# A nanobody against a Bacillales cysteine-rich VLP domain-containing protein

Target, the cysteine-rich VLP domain-containing protein: MSSKSQCKGCRDEYRVTDEQIDRILAAPMFQTDISVPNDVYERRLAECSGCPKFQYGTTCSICGCFVRIAAKYKDRACPKPGDSRWAKYA

Starting nanobody, numbered sequentially rather than by an antibody scheme: QVQLVESGGGPVEAGGSLRLSCAASGRDFEYYAIAWFRQAPGKEREFLSVLIWLIDLSSIADSVKGRFTMSRDPAKITVYLQMNGLKPEDTAVYYCAAARNPINGYYVPESEVDDWGQGTQVTVSS

Folding the sequences together gives this model.
């Protein structure tokens, strides 16, 4: 089984725990208007939790991003080509 | 804003080692990802490594993995790039960079860098 190059962010060396993600999300910047409203955030997470590209309970295999962090941002969208599951927040 | 000051560059013989330092300061620096880039003459700037400060998670670009490692010293508010087995093609200006929106642990696009250091020259002679 090859795990190289198809999802660089999915490699074991880049895995994080939920506690580590919690520490990042505690940063004051996430209490500002860069973050989507909580109901939007929860809907984004629900879309990702049912997505086959969601790996290890943390990571989108398309971008290698930590989903719980990426989904916070107003100016980000689901990166799935041709089938984005959530758009940038207005 | 984060202020970044690189040091530790200089001439080195092929096969040798250097440790670069990047001293960080400024409001809220701990919420940044700190990265190393390099730029050889006439080339595009190349991503080398990133460290997410809050969780001390670092990653190294595949092109230098096995030779370069990244670490931090929280007491000195400093990140390091340890470079071993240096080759002439490693000759470049090395830049420390800070990005405030870390969404992954493996890569920082140049377009997402918020603050750059002034750079430190590394010159590897054969």
């Amino acid at each position: 089984m090859s795990s190289k190059s198809q999802c660089k962010g999915c490699r074991d060396e880049y895995r994080v725990t939920d506690e580590q993600i919690d520490r990042i999300l505690a940063a004051p910047m996430f209490q500002t208007d860069i973050s989507v409203p909580n109901d939007v955030y929860e809907r984004r997470l629900a879309e990702c939790s049912g997505c086959p590209k969601f790996q290890y309970g943390t990571t989108c295999s398309i971008c290698g991003c930590f989903v719980r962090i990426a989904a916070k941002y107003k100016d980000r969208a689901c990166p799935k080509p041709g089938d984005s599951r959530w758009a940038k927040y207005a | 804003q984060v202020q970044l000051v690189e040091s530790g560059g200089g001439p080195v013989e092929a096969g040798g080692s250097l440790r670069l330092s990047c001293a960080a300061s400024g409001r809220d620096f701990e919420y940044y990802a700190i990265a190393w880039f390099r730029q050889a003459p006439g080339k595009e700037r190349e991503f080398l490594s990133v460290l997410i400060w809050l969780i001390d998670l670092s990653s190294i670009a595949d092109s230098v993995k096995g030779r370069f490692t990244m670490s931090r010293d929280p007491a000195k508010i400093t990140v390091y790039l340890q470079m071993n087995g240096l080759k002439p093609e490693d000759t470049a200006v090395y830049y420390c960079a800070a990005a405030r929106n870390p969404i992954n642990g493996y890569y920082v696009p140049e377009s997402e860098v918020d603050d750059w250091g002034q750079g430190t020259q590394v010159t590897v002679s054969s």

All structures and changes in binding described here were computed, not measured.

## Step 1

The binder's CDR3 received R100L, N101I and Y106M. R100 had grazed target M29, and N101 had rested on target Y73. Y106 had packed against target G9, Y14 and G64 and hydrogen-bonded to the C63 backbone.

Predicted binding was greatly reduced, and the starting design remained the current lead. No reliable pose emerged. Methionine lacks tyrosine's ring and hydroxyl, a plausible cost, though the other mutations may have contributed.

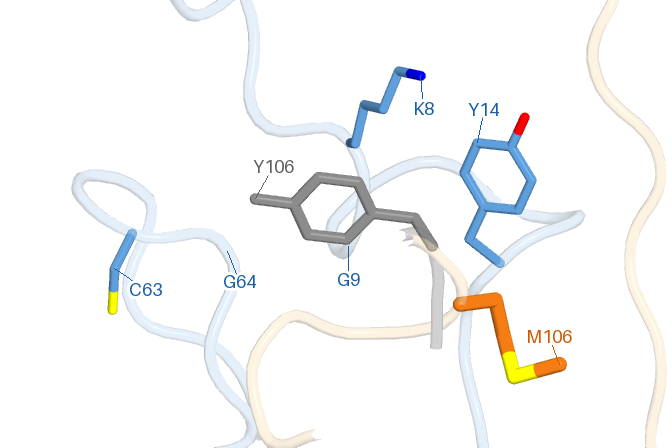
Y106M beside target G9, Y14, C63 and G64, with the old side chain gray, the new one orange and target residues blue. The close-ups each come from a single predicted structure, whose polar contacts are dashed; the discussion ignores those that don't recur across predictions.

## Step 2

Binder I34M in CDR1 accompanied N101S and G105S in CDR3. Binder I34 had made no lasting contact, N101 had lain against target Y73, and G105 had brushed target Y14 and F66.

The predicted effect was positive, and this became the current lead. S105 packed against Y14 and F66 and hydrogen-bonded to the Y14 backbone, while S101 only skimmed Y73 and R76 and M34 stayed clear. The small polar anchor at 105 was the likeliest, though unisolated, benefit.

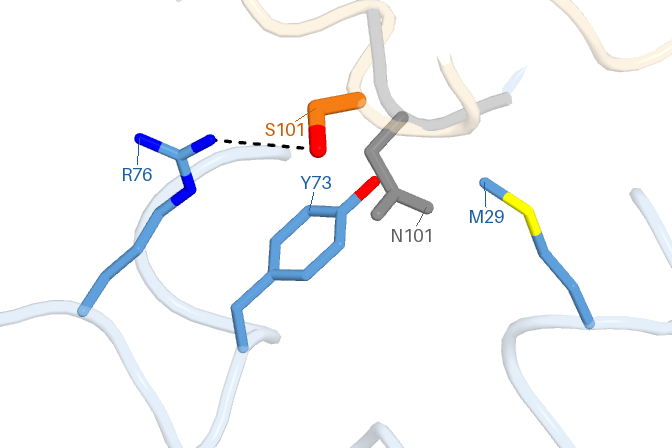
N101S with target M29, Y73 and R76.

## Step 3

S101Q and P102F enlarged neighbouring CDR3 residues. S101 had been marginally touching target Y73 and R76, and P102 had sat against target I24.

The pair was predicted to strengthen binding and was carried forward. Q101 reached target I34 and Y73, F102 kept I24 and hydrogen-bonded to Y73 through its backbone, and binder L54 gained target I24. Greater reach and the amide hydrogen that proline lacks may both have helped.

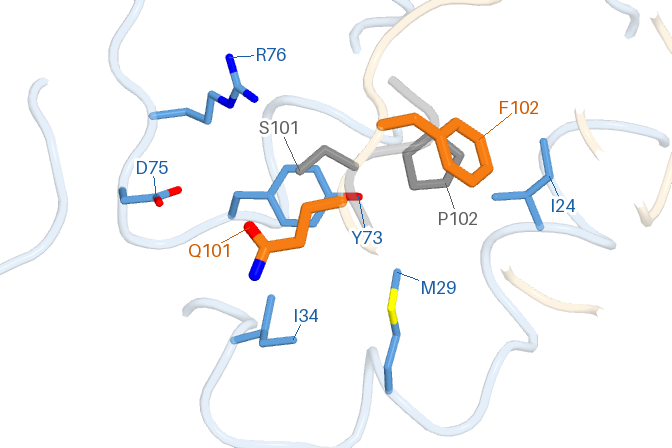
P102F and S101Q with target I24, I34 and Y73.

## Step 4

I55L in CDR2 was combined with S105N. I55 had packed against target Q20, while S105 had held the Y14 backbone and touched F66.

Predicted binding was essentially unchanged, so the current lead stayed. N105 reproduced serine's interactions, suggesting that another compact, neutral hydrogen-bonding residue could serve. L55 added target R23 and I24, but binder L54 lost I24.

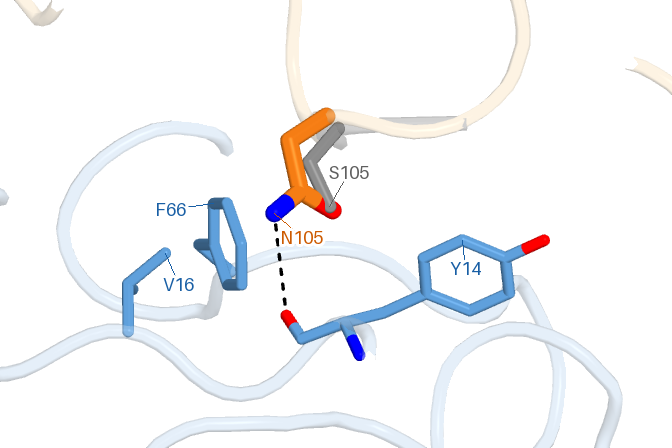
S105N with target Y14, V16 and F66.

## Step 5

I52V and I55Y both fell in CDR2, where I52 had grazed target I24 and I55 had met Q20.

The predicted effect was strongly negative, and neither mutation was kept. The complex could not be placed with confidence, leaving the cause uncertain. Tyrosine may have been too bulky beside the target helix carrying Q20 and I24.

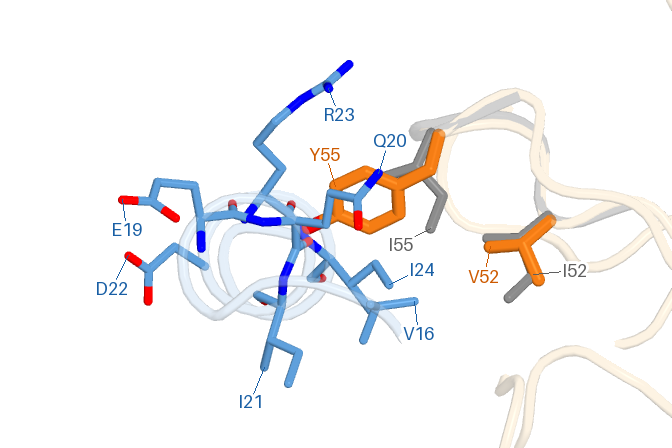
I55Y and I52V laid onto the earlier design's pose, near target Q20, R23 and I24.

## Step 6

CDR3 took R100T, I103N and N104Q. R100 had packed against target M29, and N104 had skimmed G64 through F66. I103 had nestled among target C65, A70, Y73 and R76, with a backbone hydrogen bond to the F66 backbone.

This variant was expected to be a much weaker binder and was dropped. N103 kept the backbone bond but packed only against A70, so the small polar residue probably underfilled the site. Q104 gained C65, but T100 loosened from M29 and binder Q101 lost target I34.

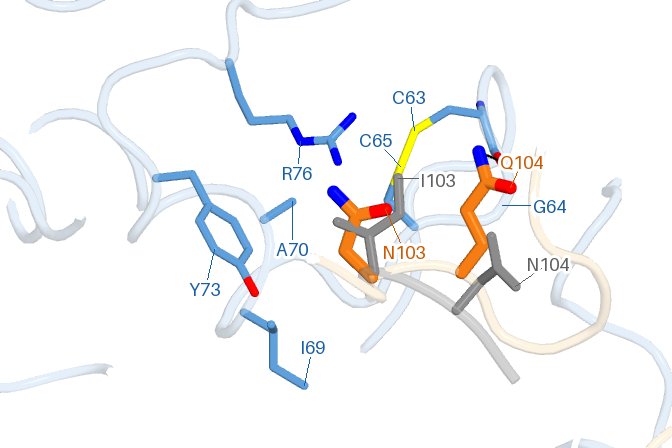
I103N and N104Q with target C65, A70, Y73 and R76.

## Step 7

S59T in CDR2 was paired with Y106R. Both original residues had touched target Y14, and Y106 had also covered K8, G9 and G64 and bonded to the C63 backbone.

Predicted binding fell sharply, leaving the current lead in place. T59 lost steady contact, R106 merely brushed G64, and binder D62 lost its salt bridge to target R11. A flexible, charged chain seemed a poor substitute for a flat ring over exposed glycines.

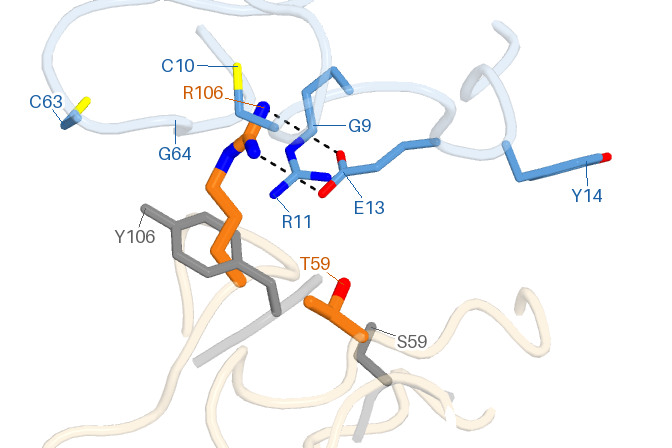
Y106R and S59T with target G9, R11, Y14, C63 and G64.

## Step 8

D28T in CDR1 came with I55L. D28 had made no steady contact, and I55 had rested on target Q20.

These mutations were predicted to weaken binding and were discarded. T28 stayed away from the target. As in step 4, L55 added R23 and I24 while binder L54 lost I24, so the contacts did not explain the different outcome.

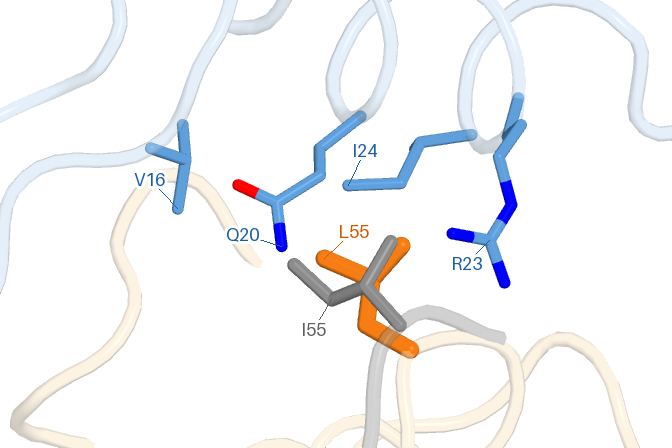
I55L with target Q20, R23 and I24.

## Step 9

I55D and I103M replaced the isoleucine against target Q20 and the one among target C65, A70, Y73 and R76.

The predicted effect was severely negative, and the current lead stood. M103 preserved its predecessor's contacts, and D55 formed a salt bridge with target R23. However, binder L54 lost its backbone bond to R23, and binder S59 and R100 lost their packing. An exposed ion pair may have been inadequate compensation.

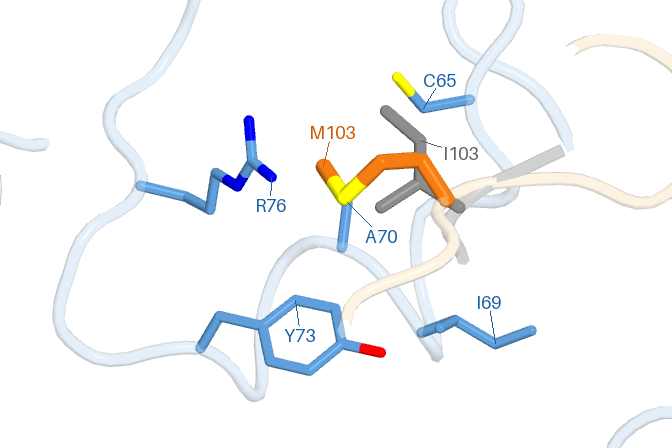
I103M with target C65, A70, Y73 and R76.

## Step 10

Y31I, L54I and S105P spanned all three CDRs. Y31 had covered target A27 and P28. L54 had packed against target R23 and I24, with a backbone bond to R23, and S105 had bonded to the Y14 backbone.

A much weaker binder was expected, and the variant was set aside. I31 moved to M29, I54 to A27, and P105 to I24 and F66. Proline cannot donate a hydrogen bond, which probably helped release Y14. Binder K65 also lost its salt bridge to target E13.

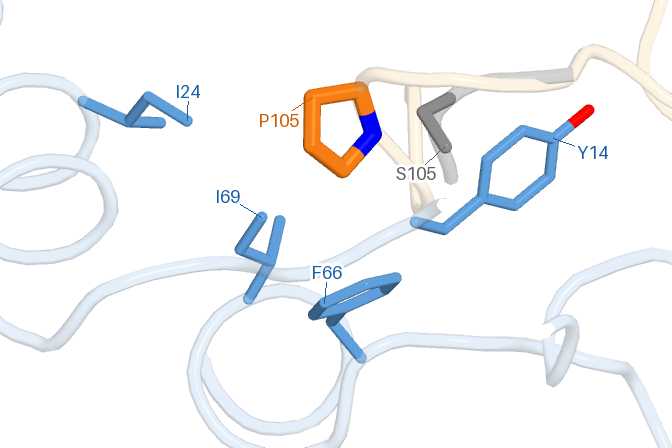
S105P with target Y14, I24 and F66.

## Step 11

L57M in CDR2 accompanied S105P. L57 had lightly touched target E13, R15 and V16, while S105 had engaged Y14 and F66.

Predicted binding was again greatly reduced, and neither mutation was retained. The pose shifted, with both new residues against target I24 and binder Y31 displaced from A27 and P28. The repeated loss of the Y14 bond suggested that it helped position the loop.

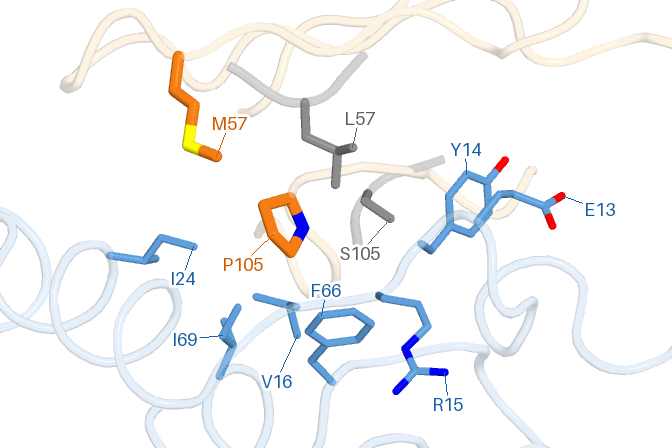
S105P and L57M with target Y14, V16, I24 and F66.

## Step 12

I55T, Q101V and N104G each shortened a side chain. I55 had touched target Q20, Q101 had reached target I34 and Y73, and N104 had skimmed G64 through F66.

The set was predicted to weaken binding drastically and was dropped. Without a trustworthy pose, reduced packing and a more flexible CDR3 were only possible explanations.

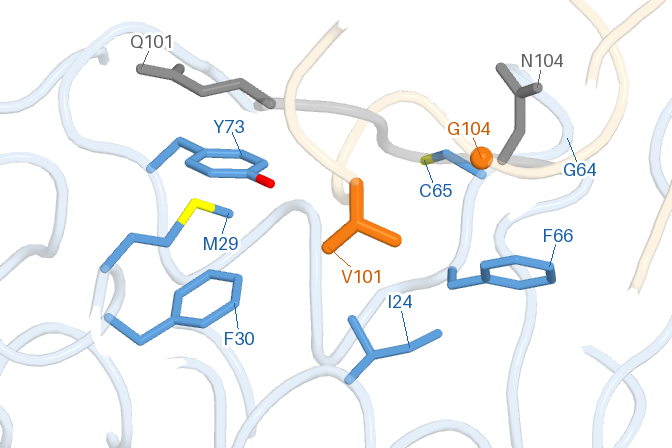
Q101V and N104G laid onto the earlier design's pose, near target G64, F66 and Y73.

## Step 13

L57A was combined with I103Y. L57 had brushed target E13, R15 and V16, and I103 had occupied the site lined by target C65, A70, Y73 and R76.

Predicted binding was improved, making this the current lead. Y103 kept that packing and the F66 backbone bond, and added a hydrogen bond to R76, although binder E112 lost its salt bridge there. A57 withdrew from the target, and binder I55 gained I24. Tyrosine's nonpolar ring and polar tip plausibly suited this mixed site, though L57A may have shared the credit.

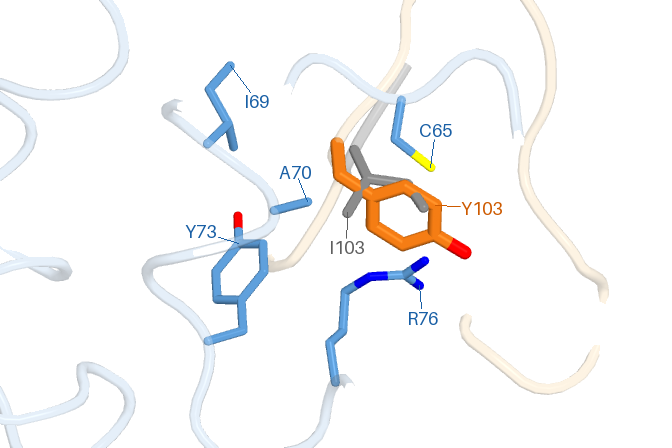
I103Y with target C65, A70, Y73 and R76.

## Step 14

F102L and S105D altered CDR3. F102 had packed against target I24 and bonded through its backbone to Y73, while S105 had held the Y14 backbone and touched F66.

The predicted effect was strongly negative, so the current lead was kept. In a shifted pose, L102 bonded to the F66 backbone and D105 only grazed target Q6, K8 and G64. The salt bridge from binder D62 to target R11 vanished. A charge beside the aromatic Y14 and F66 may have been unfavorable.

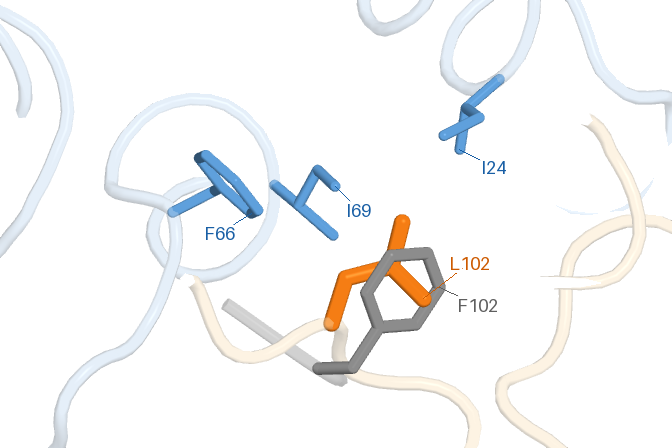
F102L with target I24, F66 and I69, the old binder laid onto the new pose.

## Step 15

Y31V and I52T changed the tyrosine over target A27 and P28 and the isoleucine grazing target I24.

Predicted binding was far weaker, and the pair was discarded. T52 still grazed I24, but V31 moved to M29, as isoleucine had in step 10. Binder L54, R100 and Q101 lost packing despite gains elsewhere. A broad ring probably covered A27 and P28 better than a branched chain could.

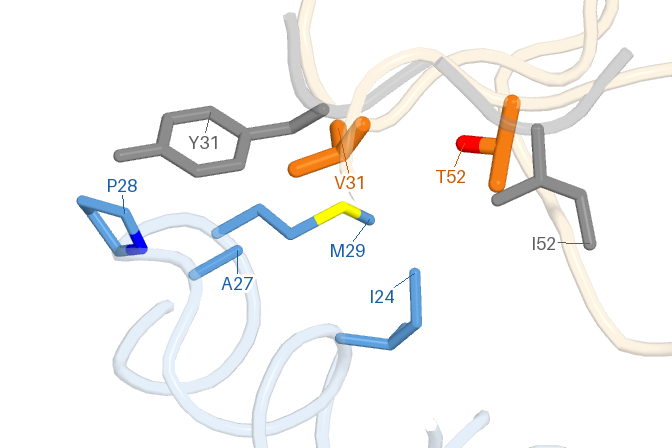
Y31V and I52T with target I24, A27, P28 and M29.

## Step 16

CDR3 received N104S, S105F and E112D. N104 had skimmed target G64 through F66, S105 had bonded to the Y14 backbone, and E112 had lightly touched R76.

This combination was expected to bind much more weakly and was not kept. S104 bonded to the G64 backbone, and D112 lost contact. F105 packed against Y14, V16 and F66 without the hydrogen bond, while binder Y106 lost target C63 and G64. The added bulk may have dislodged that neighbouring tyrosine.

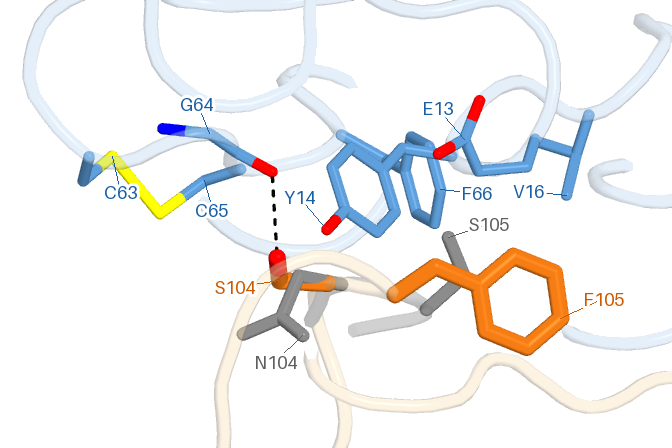
S105F and N104S with target Y14, V16, G64 and F66.

## Step 17

R100P and F102L came with the reversion Y103I. R100 had packed against target M29 and F102 against I24, while Y103 had hydrogen-bonded to R76.

Predicted binding was reduced, and the current lead stayed. I103 retained the packing but not the R76 bond, consistent with a useful tyrosine hydroxyl. L102 kept its contacts and added M29, but P100 loosened from M29, so the reversion was not the only suspect.

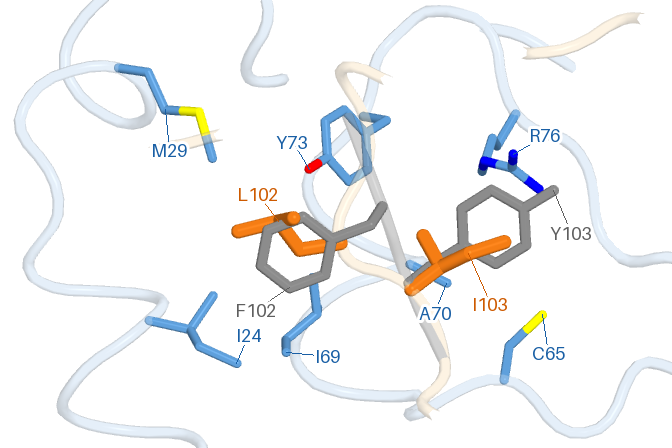
Y103I and F102L with target I24, M29, Y73 and R76.

## Step 18

L54Y, R100S and Y106K replaced residues that had touched, respectively, target R23, M29, and the patch of K8, G9, Y14, C63 and G64.

The predicted effect was negative, and none was carried forward. The pose shifted, placing Y54 on A27 and P28 and K106 on Y14, V16 and F66, with S100 scarcely reaching M29. Like arginine, lysine apparently could not hold tyrosine's site.

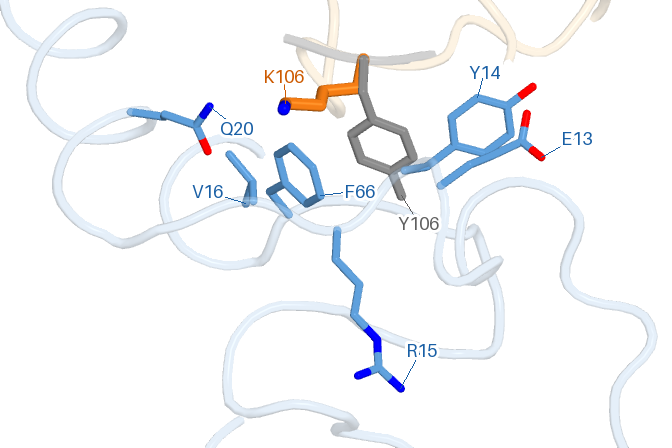
Y106K with target Y14, V16 and F66, the old binder laid onto the new pose.

## Step 19

L54E and I55V changed CDR2, where L54 had packed against target R23 and I55 against V16, Q20 and I24.

A weaker binder was expected, so the current lead remained. E54 added a salt bridge and a backbone bond to R23, while V55 exchanged V16 for R23. As in step 9, pairing an acid with R23 brought no net gain, perhaps because stripping water from the charges offset their attraction.

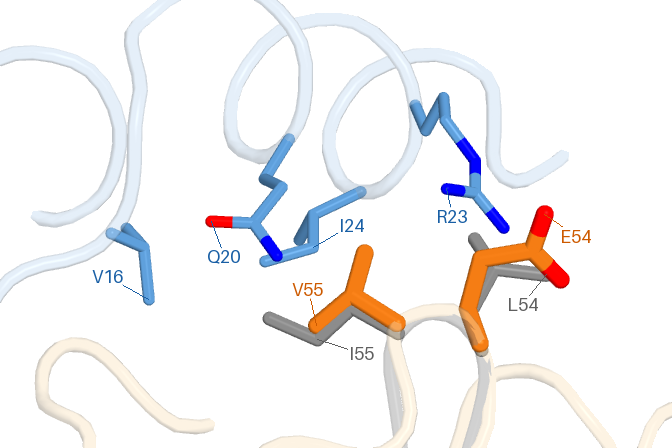
I55V and L54E with target V16, Q20, R23 and I24.

## The final design and what the target wants

The design from step 13 was best overall, with a confidently modelled interface and far stronger predicted binding than the start. It carried I34M, L57A, N101Q, P102F, I103Y and G105S.

Final sequence: QVQLVESGGGPVEAGGSLRLSCAASGRDFEYYAMAWFRQAPGKEREFLSVLIWLIDASSIADSVKGRFTMSRDPAKITVYLQMNGLKPEDTAVYYCAAARQFYNSYYVPESEVDDWGQGTQVTVSS

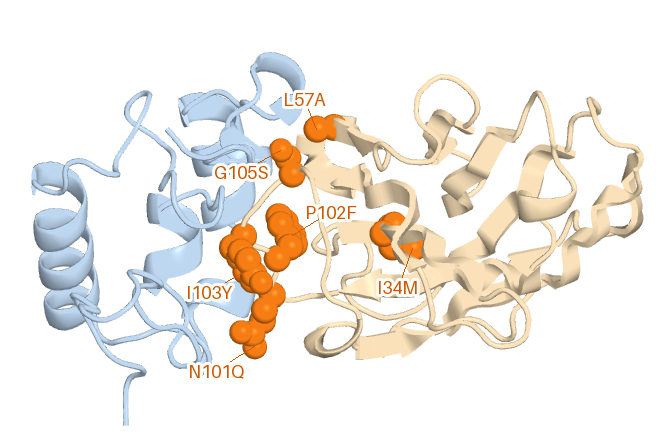
The final complex, with the target pale blue, the binder pale orange and side chains differing from the start as orange spheres.

Because mutations always came in groups, individual preferences remained inferences. The predictions favored a CDR3 that combined aromatic packing with hydrogen bonds to the target backbone. Y103 filled the site beside target C65, A70, Y73 and R76, and Y106 covered G9, Y14 and G64 while bonding to C63. Position 105 suited a small, neutral hydrogen-bonding residue, serine or asparagine, against target Y14. Binder Q101 and F102 extended the interface to target I34, Y73 and I24.

Outside CDR3, the predictions favored binder Y31 over target A27 and P28, and aliphatic L54 and I55 along the Q20–I24 helix. Framework D62 and K65 supplied salt bridges to target R11 and E13. They disfavored variants that removed the ring at binder position 31 or 106, put a small polar residue at 103, placed proline, charge or bulk at 105, or traded aliphatic residues at 54 and 55 for acids aimed at target R23.